A phenylalanine among the alanines of a helix was the most distinctive residue of the site on the target, a short chain dehydrogenase family protein from Actinomycetota. The binder was a 120-residue nanobody (VHH), numbered sequentially along its chain rather than by an antibody scheme. All structures and binding outcomes were model predictions, and experiments might show otherwise.

Target sequence: MELAQKRVLITGASRGIGEALAHAFAGAGATVALVARTEGLLRTLAVELGGSAHIADLSDPGQVATLIDRVEDEVGPIDVLVNNAGIDNSTGALLTRPTTICEK

Starting design: QVQLVESGGGLVQPGGSLRLSCAASGFDVRDYLMSWVRQAPGEGFEWVSSIDPSGTIYDGDSAKGRFTTSRDDAKNTLYLQMSNLQPEDTGVYYCATLGLNDDNWFEVSWGQGTQVTVSS

Predicted complex (target, then binder):
């Protein structure tokens, strides 16, 4: 899947392997939308990568249910979701845009 | 179902070389961005390099000029050729990729890692 000009939402992005993968996707030409529970490190990373930061507590099903809509309202369509934070699908309103996958 | 197994790590002296392998199963390495990341002792994860489906390679700062990422499509295997290794390259090296779950989400998959130790 070619990532140039794609918008990638990454959960768990402020630390751990999620932060490293934010760099990897940005390095491959993706526009990153970074999601984490706390703001400080996330905003610093978003500025560094030229992306966006979105604060969400993903242990709260209400915030999970609205996450994609909130992010898309702010920055435009999300093409790829990278679920690094273990979002619970039983509460899920997170949607992918499978057209990116099918084009390959 | 998705599985990644890193290997090829070891103890080397400064200036030495290693070739790491990442054997993948349950998906085709040609279809996703494949990445090497590493974690030094007591530090966070650092992106090392990536290769995309077109074969384009993207290097982080630590890889430029010293490390070469490649992919053997027939063996479904990712490689990292490391040269001129220094003590700051010490750490656990992981390969990582996206895996599609049943809800059309991508999940990050990574292996157990392989230890690289550069010590005189």
């Amino acid at each position: 899947m070619e990532l140039a000009q794609k918008r990638v939402l990454i959960t768990g992005a402020s630390r751990g392997i999620g932060e490293a993968l934010a760099h990897a996707f940005a390095g491959a030409g993706a526009t990153v939308a970074l999601v984490a529970r706390t703001e400080g490190l996330l905003r610093t990373l978003a500025v560094e990568l030229g992306g966006s930061a979105h604060i969400a507590d993903l242990s709260d099903p209400g915030q999970v249910a609205t996450l994609i809509d909130r992010v898309e309202d702010e920055v435009g369509p999300i093409d790829v979701l990278v679920n690094n934070a273990g979002i619970d699908n039983s509460t899920g309103a997170l949607l992918t845009r499978p057209t990116t996958i099918c084009e390959k | 179902q998705v599985q990644l197994v890193e290997s090829g790590g070891g103890l080397v002296q400064p200036g030495g070389s290693l070739r790491l392998s990442c054997a993948a199963s349950g998906f085709d390495v040609r279809d996703y961005l494949m990445s090497w990341v590493r974690q030094a002792p007591g530090e966070g994860f650092e992106w090392v390099s990536s290769i995309d489906p077109s074969g384009t390679i993207y290097d982080g700062d630590s890889a430029k000029g010293r490390f070469t990422t490649s992919r053997d499509d027939a063996k479904n295997t990712l490689y990292l050729q490391m040269s001129n290794l220094q003590p700051e390259d010490t750490g656990v090296y992981y390969c990582a990729t996206l895996g599609l779950n049943d809800d059309n989400w991508f999940e990050v998959s990574w292996g157990q890692g392989t230890q690289v130790t550069v010590s005189s």

In the starting design, that residue, Phe25, met the binder's Leu33 and Leu98. Framework residues Val37, Phe45, Trp47 and Trp110 covered the helix, and Tyr58 in CDR2 lay against its far end. In CDR3, Phe106 formed backbone hydrogen bonds with Leu81 and Asn83 of a target strand, while the binder's Asp31 and Pro53 engaged the target's N-terminal Met1.

## Mutant 1: L33F and W105H

The mutant carrying L33F and W105H was predicted to outperform the starting design. In CDR1, Phe33 kept the leucine's contacts with the target's Leu3, Phe25 and Ala28 and added Ala24, suggesting that a ring filled this nonpolar patch more fully. In CDR3, His105 retained target Leu81 but gave up Asn83 and Thr96. Neither replacement could be credited alone, and both were carried forward.

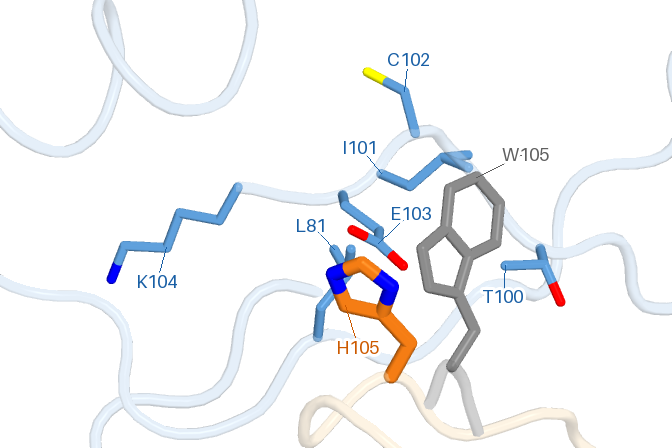
W105H near target Leu81 and residues Thr100 to Lys104, with the old side chain gray, the new one orange and target residues blue. Each close-up shows one of several predicted models, with close polar atoms joined by dashes; only those that persist from model to model count as bonds in the text.

## Mutant 2: A96M and N104V

For the A96M and N104V mutant, predicted affinity declined sharply against the best design so far. Both CDR3 positions remained marginal: Met96 only grazed target Leu21, and Val104 brushed Cys102 instead of Leu81. The binder shifted, losing the contacts of Val37 with target Ala20 and Leu98 with target Val82, along with the backbone bond from Phe106 to target Asn83.

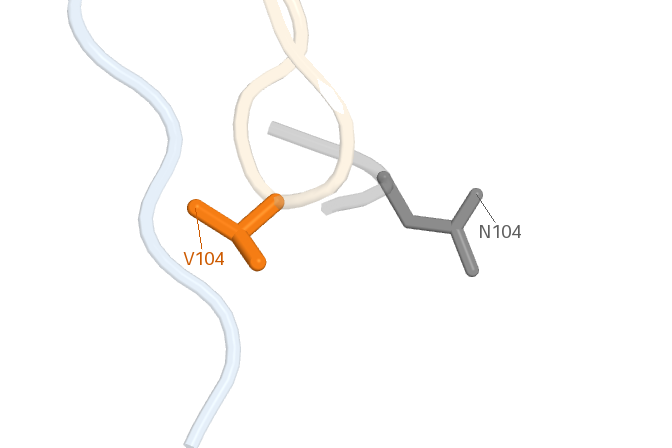
N104V, with no target residue close enough to be drawn.

## Mutant 3: N104G

N104G left predicted affinity about level with the best design so far. The asparagine had only skimmed target Leu81, and the glycine made similarly faint contact with Arg97 and Pro98. The side chain appeared to contribute little, and the replacement was not kept.

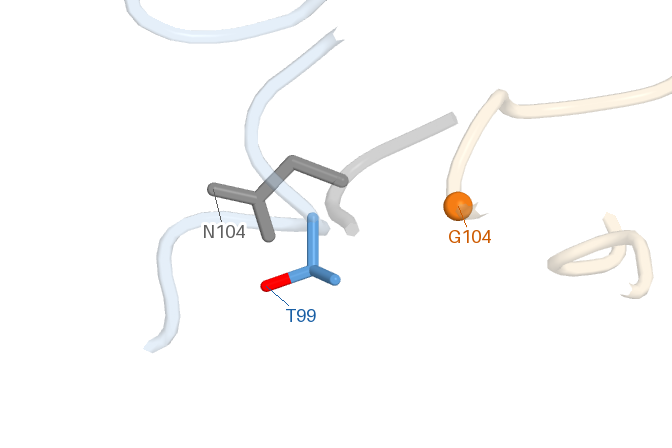
N104G near target Thr99.

## Mutant 4: F33L and Y58D

With F33L and Y58D in place, predicted binding fell steeply, and the binder could not be reliably placed. Phe33 had covered the patch around target Phe25, and Tyr58 had rested on Gly27 and Ala28. Leucine at 33 had been workable in the starting design, so suspicion fell more on Asp58, whose charge would be poorly matched to that nonpolar surface.

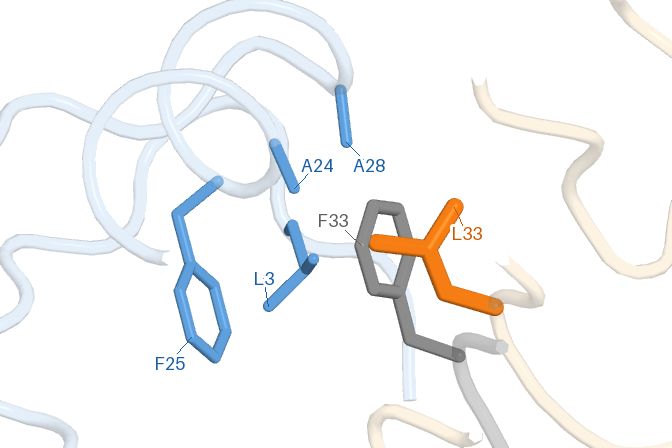
F33L with target Leu3, Ala24, Phe25 and Ala28.

## Mutant 5: E107M

The E107M mutant was predicted to underperform the best design so far. Glu107 in CDR3 had lightly touched target Asn83, whereas methionine lay against Pro98, and the binder's Val108 gained contact with target Val82. The added nonpolar contact did not help, possibly because an acidic group was a better neighbour for the amide of Asn83.

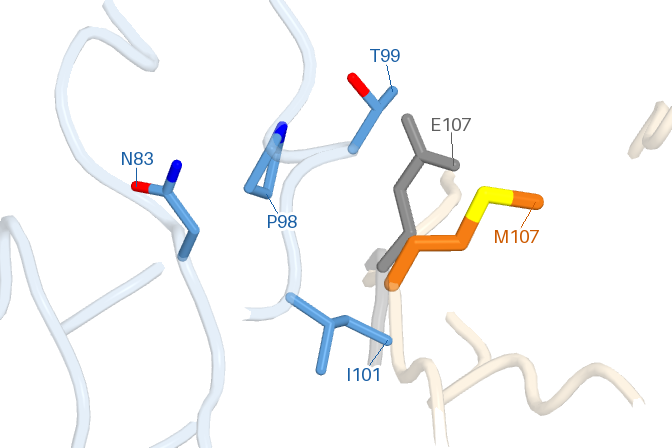
E107M with target Asn83, Pro98, Thr99 and Ile101.

## Mutant 6: S50P and L98V

For the S50P and L98V mutant, predicted affinity dropped far below the best design so far, and no dependable complex emerged. Ser50 in CDR2 had just reached target Ala24, while Leu98 in CDR3 had bridged Phe25 and Val82. Valine may have been too short to span that gap, or proline may have distorted the binder's backbone.

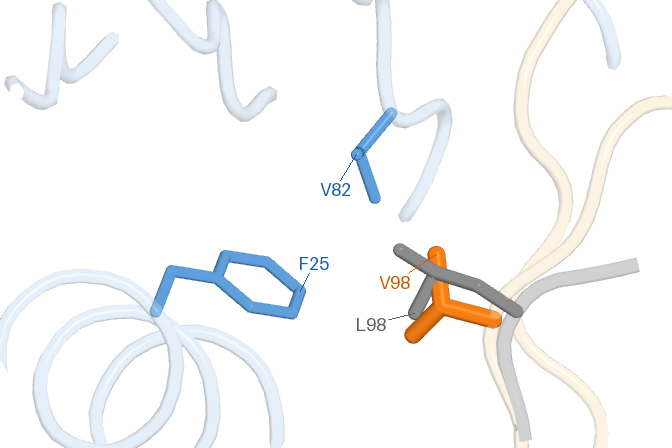
L98V with target Phe25 and Val82.

## Mutant 7: Y32S

Y32S raised predicted affinity above the best design so far and was carried forward. Tyr32 in CDR1 had made no consistent contact with the target, and serine only brushed Met1. So faint a contact did not explain the gain, although removing the ring may have left more room around the target's N-terminus.

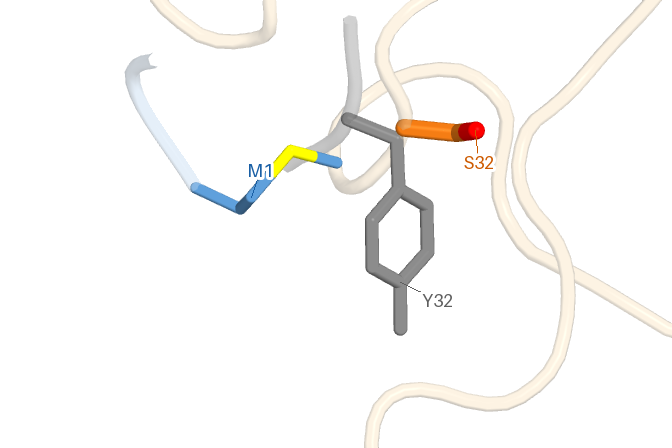
Y32S beside target Met1.

## Mutant 8: Y58K and L98I

With Y58K and L98I in place, predicted binding fell heavily, and the binder's position became uncertain. Lysine put a charge where Tyr58 had covered target Gly27 and Ala28. Isoleucine moved the branch point of Leu98, which by then touched target Met1 as well as Phe25 and Val82. Either mismatch could have been responsible.

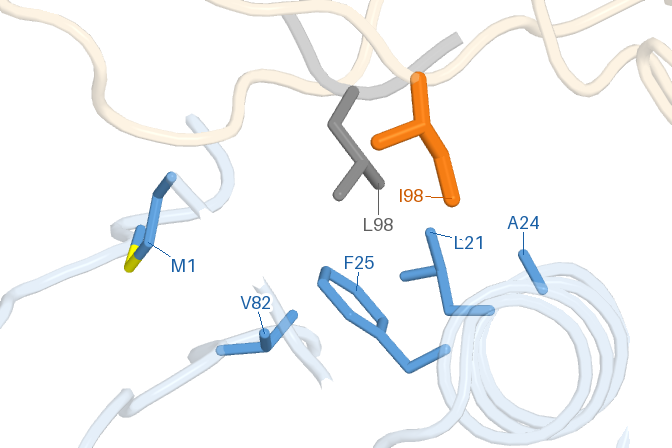
L98I with target Met1, Leu21, Ala24, Phe25 and Val82.

## Mutant 9: N101R and E107D

The mutant carrying N101R and E107D was predicted to outperform the best design so far, and both CDR3 replacements were kept. The binder's Asn101 had lacked a stable contact, while arginine grazed target Asn83. Glu107 by this stage both lay against Asn83 and hydrogen-bonded to it, and the shorter aspartate preserved only the bond. These small differences did not clearly account for the improvement.

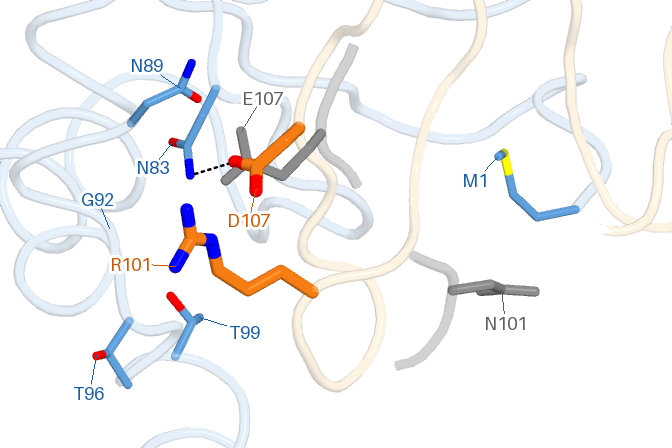
E107D and N101R with target Met1, Asn83, Thr96 and Thr99.

## Mutant 10: P53A, Y58F, D102M and D103P

For the mutant with P53A, Y58F, D102M and D103P, predicted affinity improved, and all four replacements were carried forward. In CDR2, Ala53 kept the proline's contact with target Met1 and added a backbone hydrogen bond to it, plausibly because the backbone was less constrained. Its neighbours Asp52 and Ser54 settled against target Glu2.

Phe58 covered target Gly27 and Ala28 as tyrosine had. Positions 102 and 103 in CDR3 made no lasting contact before or after, and His105 lost a hydrogen bond to the backbone of target Leu95. The closer fit at the N-terminus was a likely contributor, but no replacement was isolated.

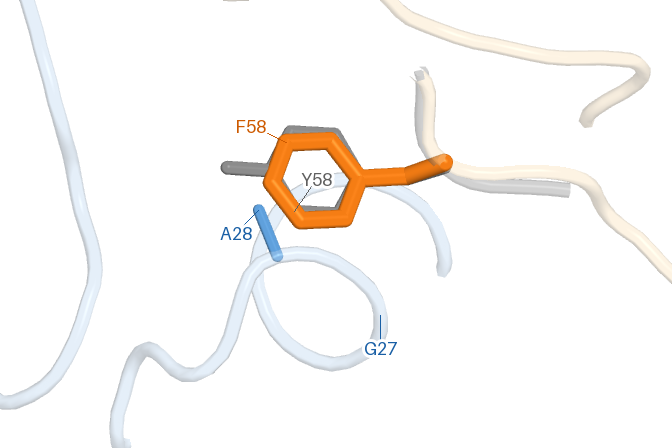
Y58F against target Gly27 and Ala28.

## Mutant 11: D28T, S54G, F58Y and F106Y

D28T, S54G, F58Y and F106Y together left predicted affinity about unchanged, and none was kept. Position 28 in CDR1 stayed out of contact, and Gly54 exchanged the serine's contact with target Glu2 for a backbone hydrogen bond to it. Both tyrosines reproduced the phenylalanines' interactions, Tyr58 on the target helix and Tyr106 at Met1 and the strand.

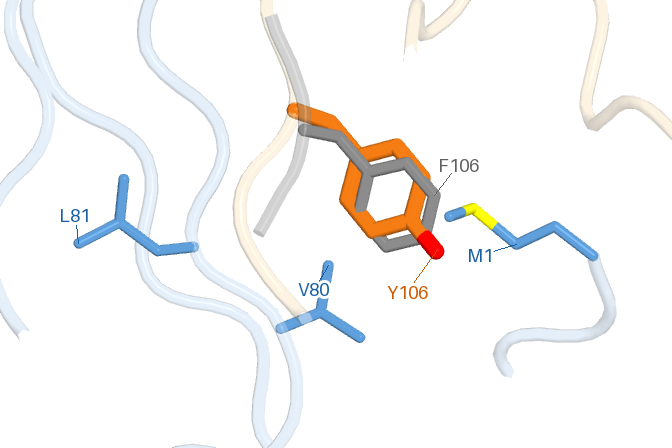
F106Y with target Met1, Val80 and Leu81.

## Mutant 12: D31S and L98W

With D31S and L98W in place, predicted binding fell far below the best design so far. Ser31 in CDR1 lost the backbone bond to target Met1, and Trp98 kept Phe25 and Val82 but no longer touched Met1. The binder's Ala53 also let go of Met1, and Asp52 of Glu2. This release of the N-terminus probably drove the decline, whichever replacement caused it.

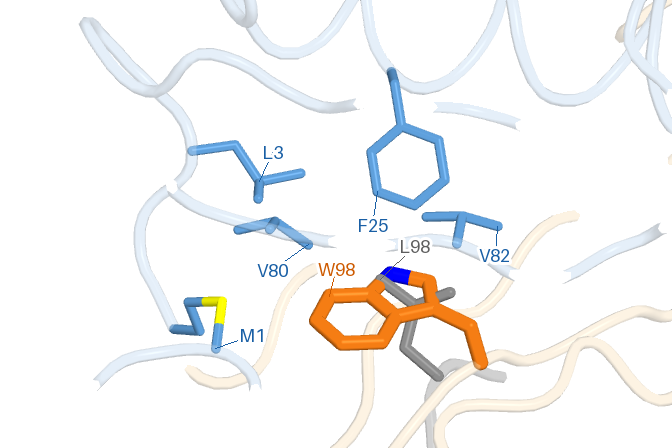
L98W with target Met1, Leu3, Phe25, Val80 and Val82.

## Mutant 13: F33L, D52W, F58V and D107E

The mutant carrying F33L, D52W, F58V and D107E was predicted to underperform the best design so far by a wide margin. Trp52 removed an acid near target Glu2, but reached Leu3, Phe25 and Ala28, where Phe33 had been. Leu33 retained only Phe25, Val58 only Gly27, and Glu107 lost the hydrogen bond to target Asn83.

The binder moved, breaking the backbone bonds from Asp31 and Ala53 to target Met1 and parting Val37 from target Ala20. Any relief of charge repulsion was apparently outweighed.

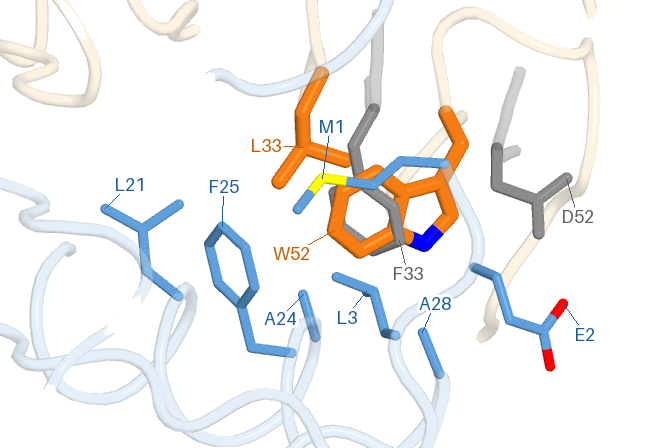
F33L and D52W with target Met1, Glu2, Leu3, Phe25 and Ala28.

## Mutant 14: H105I

For the H105I mutant, predicted affinity held steady. Isoleucine kept the contact with target Leu81 and added Ile101, to whose backbone the binder's Asn104 also formed a hydrogen bond. These additions brought no evident benefit, and His105 was retained.

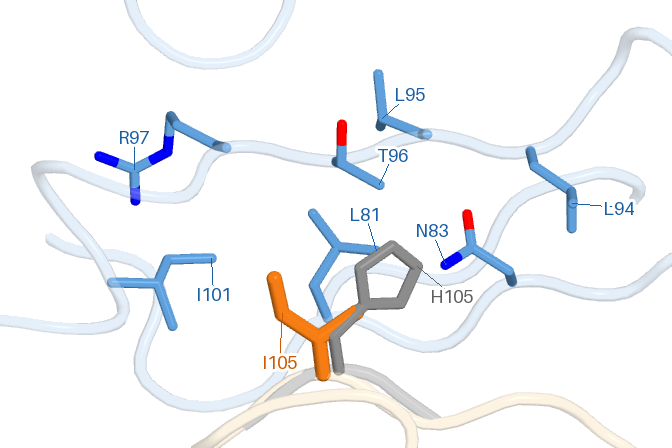
H105I with target Leu81, Asn83, Leu95 and Ile101.

## Mutant 15: S35W and P103T

S35W with P103T lowered predicted affinity greatly. Ser35 in CDR1 had sat just within reach of target Leu21 and Ala24, whereas tryptophan pressed against both and Phe25. Position 103 remained out of contact. The binder shifted and Asn104 lost a backbone bond to target Leu81, suggesting that the large ring did not fit against the helix.

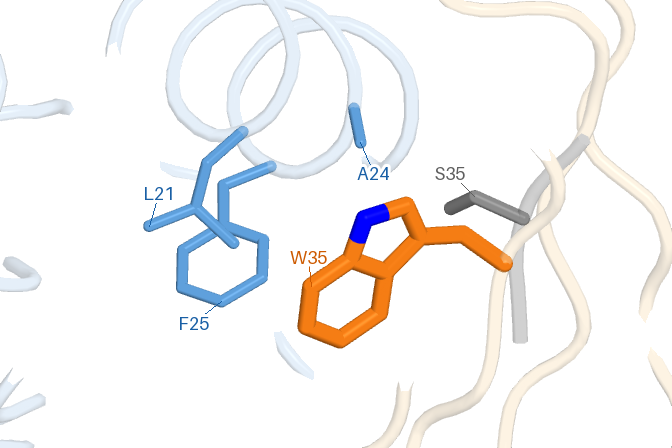
S35W against target Leu21, Ala24 and Phe25.

## Mutant 16: S32R and S35F

With S32R and S35F in place, predicted binding fell markedly. Arg32 lost the serine's slight touch on target Met1, and Phe35 lay against Leu21. Although His105 gained target Leu95, hydrogen bonds were lost from Ala53 to target Met1 and from Asp107 and Val108 to target Asn83. Extra bulk at either CDR1 position may have unsettled these anchors.

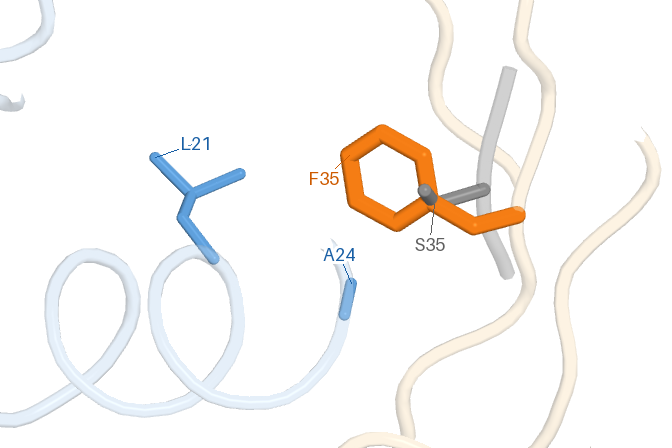
S35F with target Leu21 and Ala24.

## Mutant 17: S35N, S50E, L98V and R101Q

The mutant carrying S35N, S50E, L98V and R101Q was predicted to fall far short of the best design so far, with no trustworthy binding arrangement. Larger polar groups replaced both serines facing target Ala24, and valine shortened the side chain that had joined Met1, Phe25 and Val82. Arg101 had only skimmed target Asn83 and Thr96. Crowding at the helix and a gap at 98 were both plausible causes.

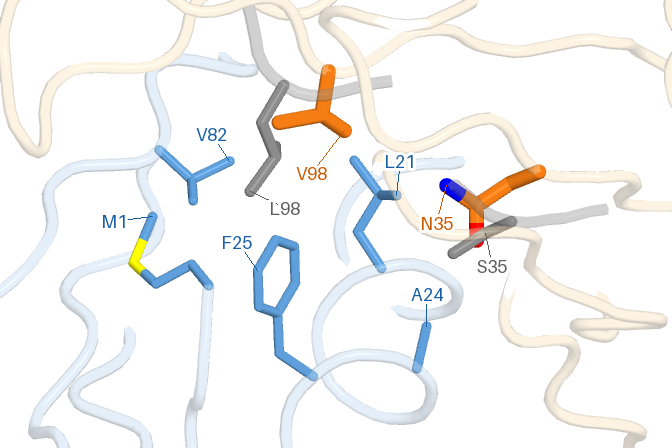
L98V and S35N with target Met1, Leu21, Ala24, Phe25 and Val82.

## Mutant 18: A96I

For the A96I mutant, predicted affinity stayed about the same, and alanine was retained. Isoleucine turned slight contacts with target Ile17 and Leu21 into close ones, and His105 gained target Leu95. However, Asp107 lost its hydrogen bond to target Asn83, which may have offset these gains.

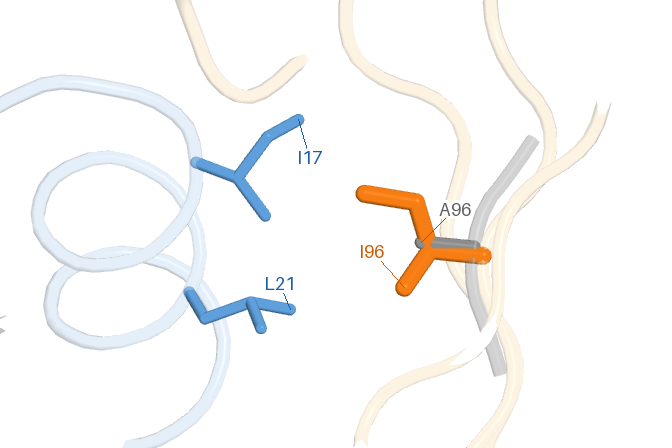
A96I against target Ile17 and Leu21.

## Mutant 19: F106Y

F106Y alone left predicted affinity level with the best design so far and was not kept. Tyrosine preserved the contacts with target Met1 and Val80 and the backbone bonds to Leu81 and Asn83. Its hydroxyl appeared to be tolerated without adding anything.

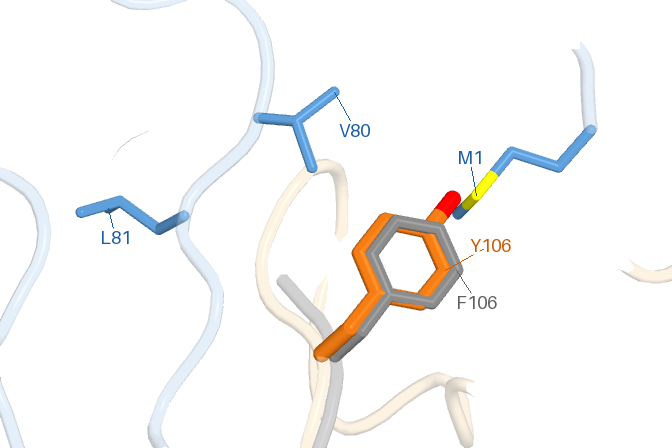
F106Y beside target Met1, Val80 and Leu81.

## The final design

Mutant 10 was the overall best, combining Y32S, L33F, P53A, Y58F, N101R, D102M, D103P, W105H and E107D. It was predicted to bind far better than the starting design, and its interface was modelled with confidence.

Final design: QVQLVESGGGLVQPGGSLRLSCAASGFDVRDSFMSWVRQAPGEGFEWVSSIDASGTIFDGDSAKGRFTTSRDDAKNTLYLQMSNLQPEDTGVYYCATLGLRMPNHFDVSWGQGTQVTVSS

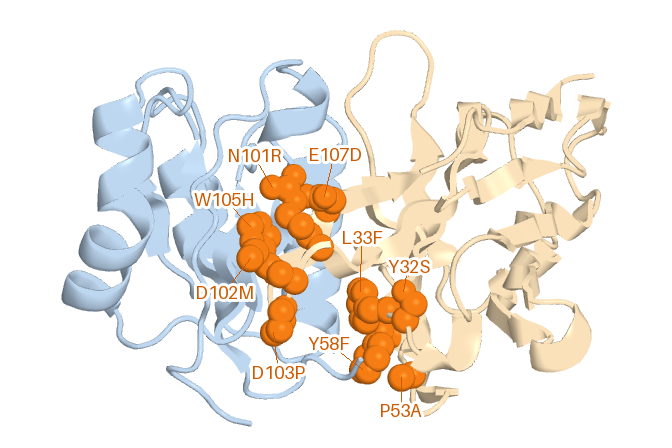
The final complex, with the target pale blue, the binder pale orange and side chains that differ from the start shown as orange spheres.

## What the predictions favored

Along the target helix, the predictions favored nonpolar cover: Phe33 at the Phe25 patch, phenylalanine or tyrosine at binder position 58 over Gly27 and Ala28, and the unchanged framework residues Val37, Phe45, Trp47 and Trp110. Leu98 linked target Phe25 to Met1 and Val82, and the small Ser35 and Ser50 faced the helix.

On either side, they favored backbone hydrogen bonds. Binder Asp31 and Ala53 held target Met1, with a small serine preferred to tyrosine at 32. Binder Asn104, Phe106 and Val108 paired with the target strand at Leu81 and Asn83, supported by an acidic side chain at 107. Either phenylalanine or tyrosine served at 106, and histidine or isoleucine at 105.

The predictions disfavored methionine at 107 and every mutant with a charge at 58, a replacement for Leu98, or a substitute for Ser35 or Ser50. Apart from E107M, these changes always came with others, so their individual costs remained uncertain. Added nonpolar contact was not enough by itself, and it repeatedly accompanied large predicted losses when the bonds to target Met1 or the strand gave way.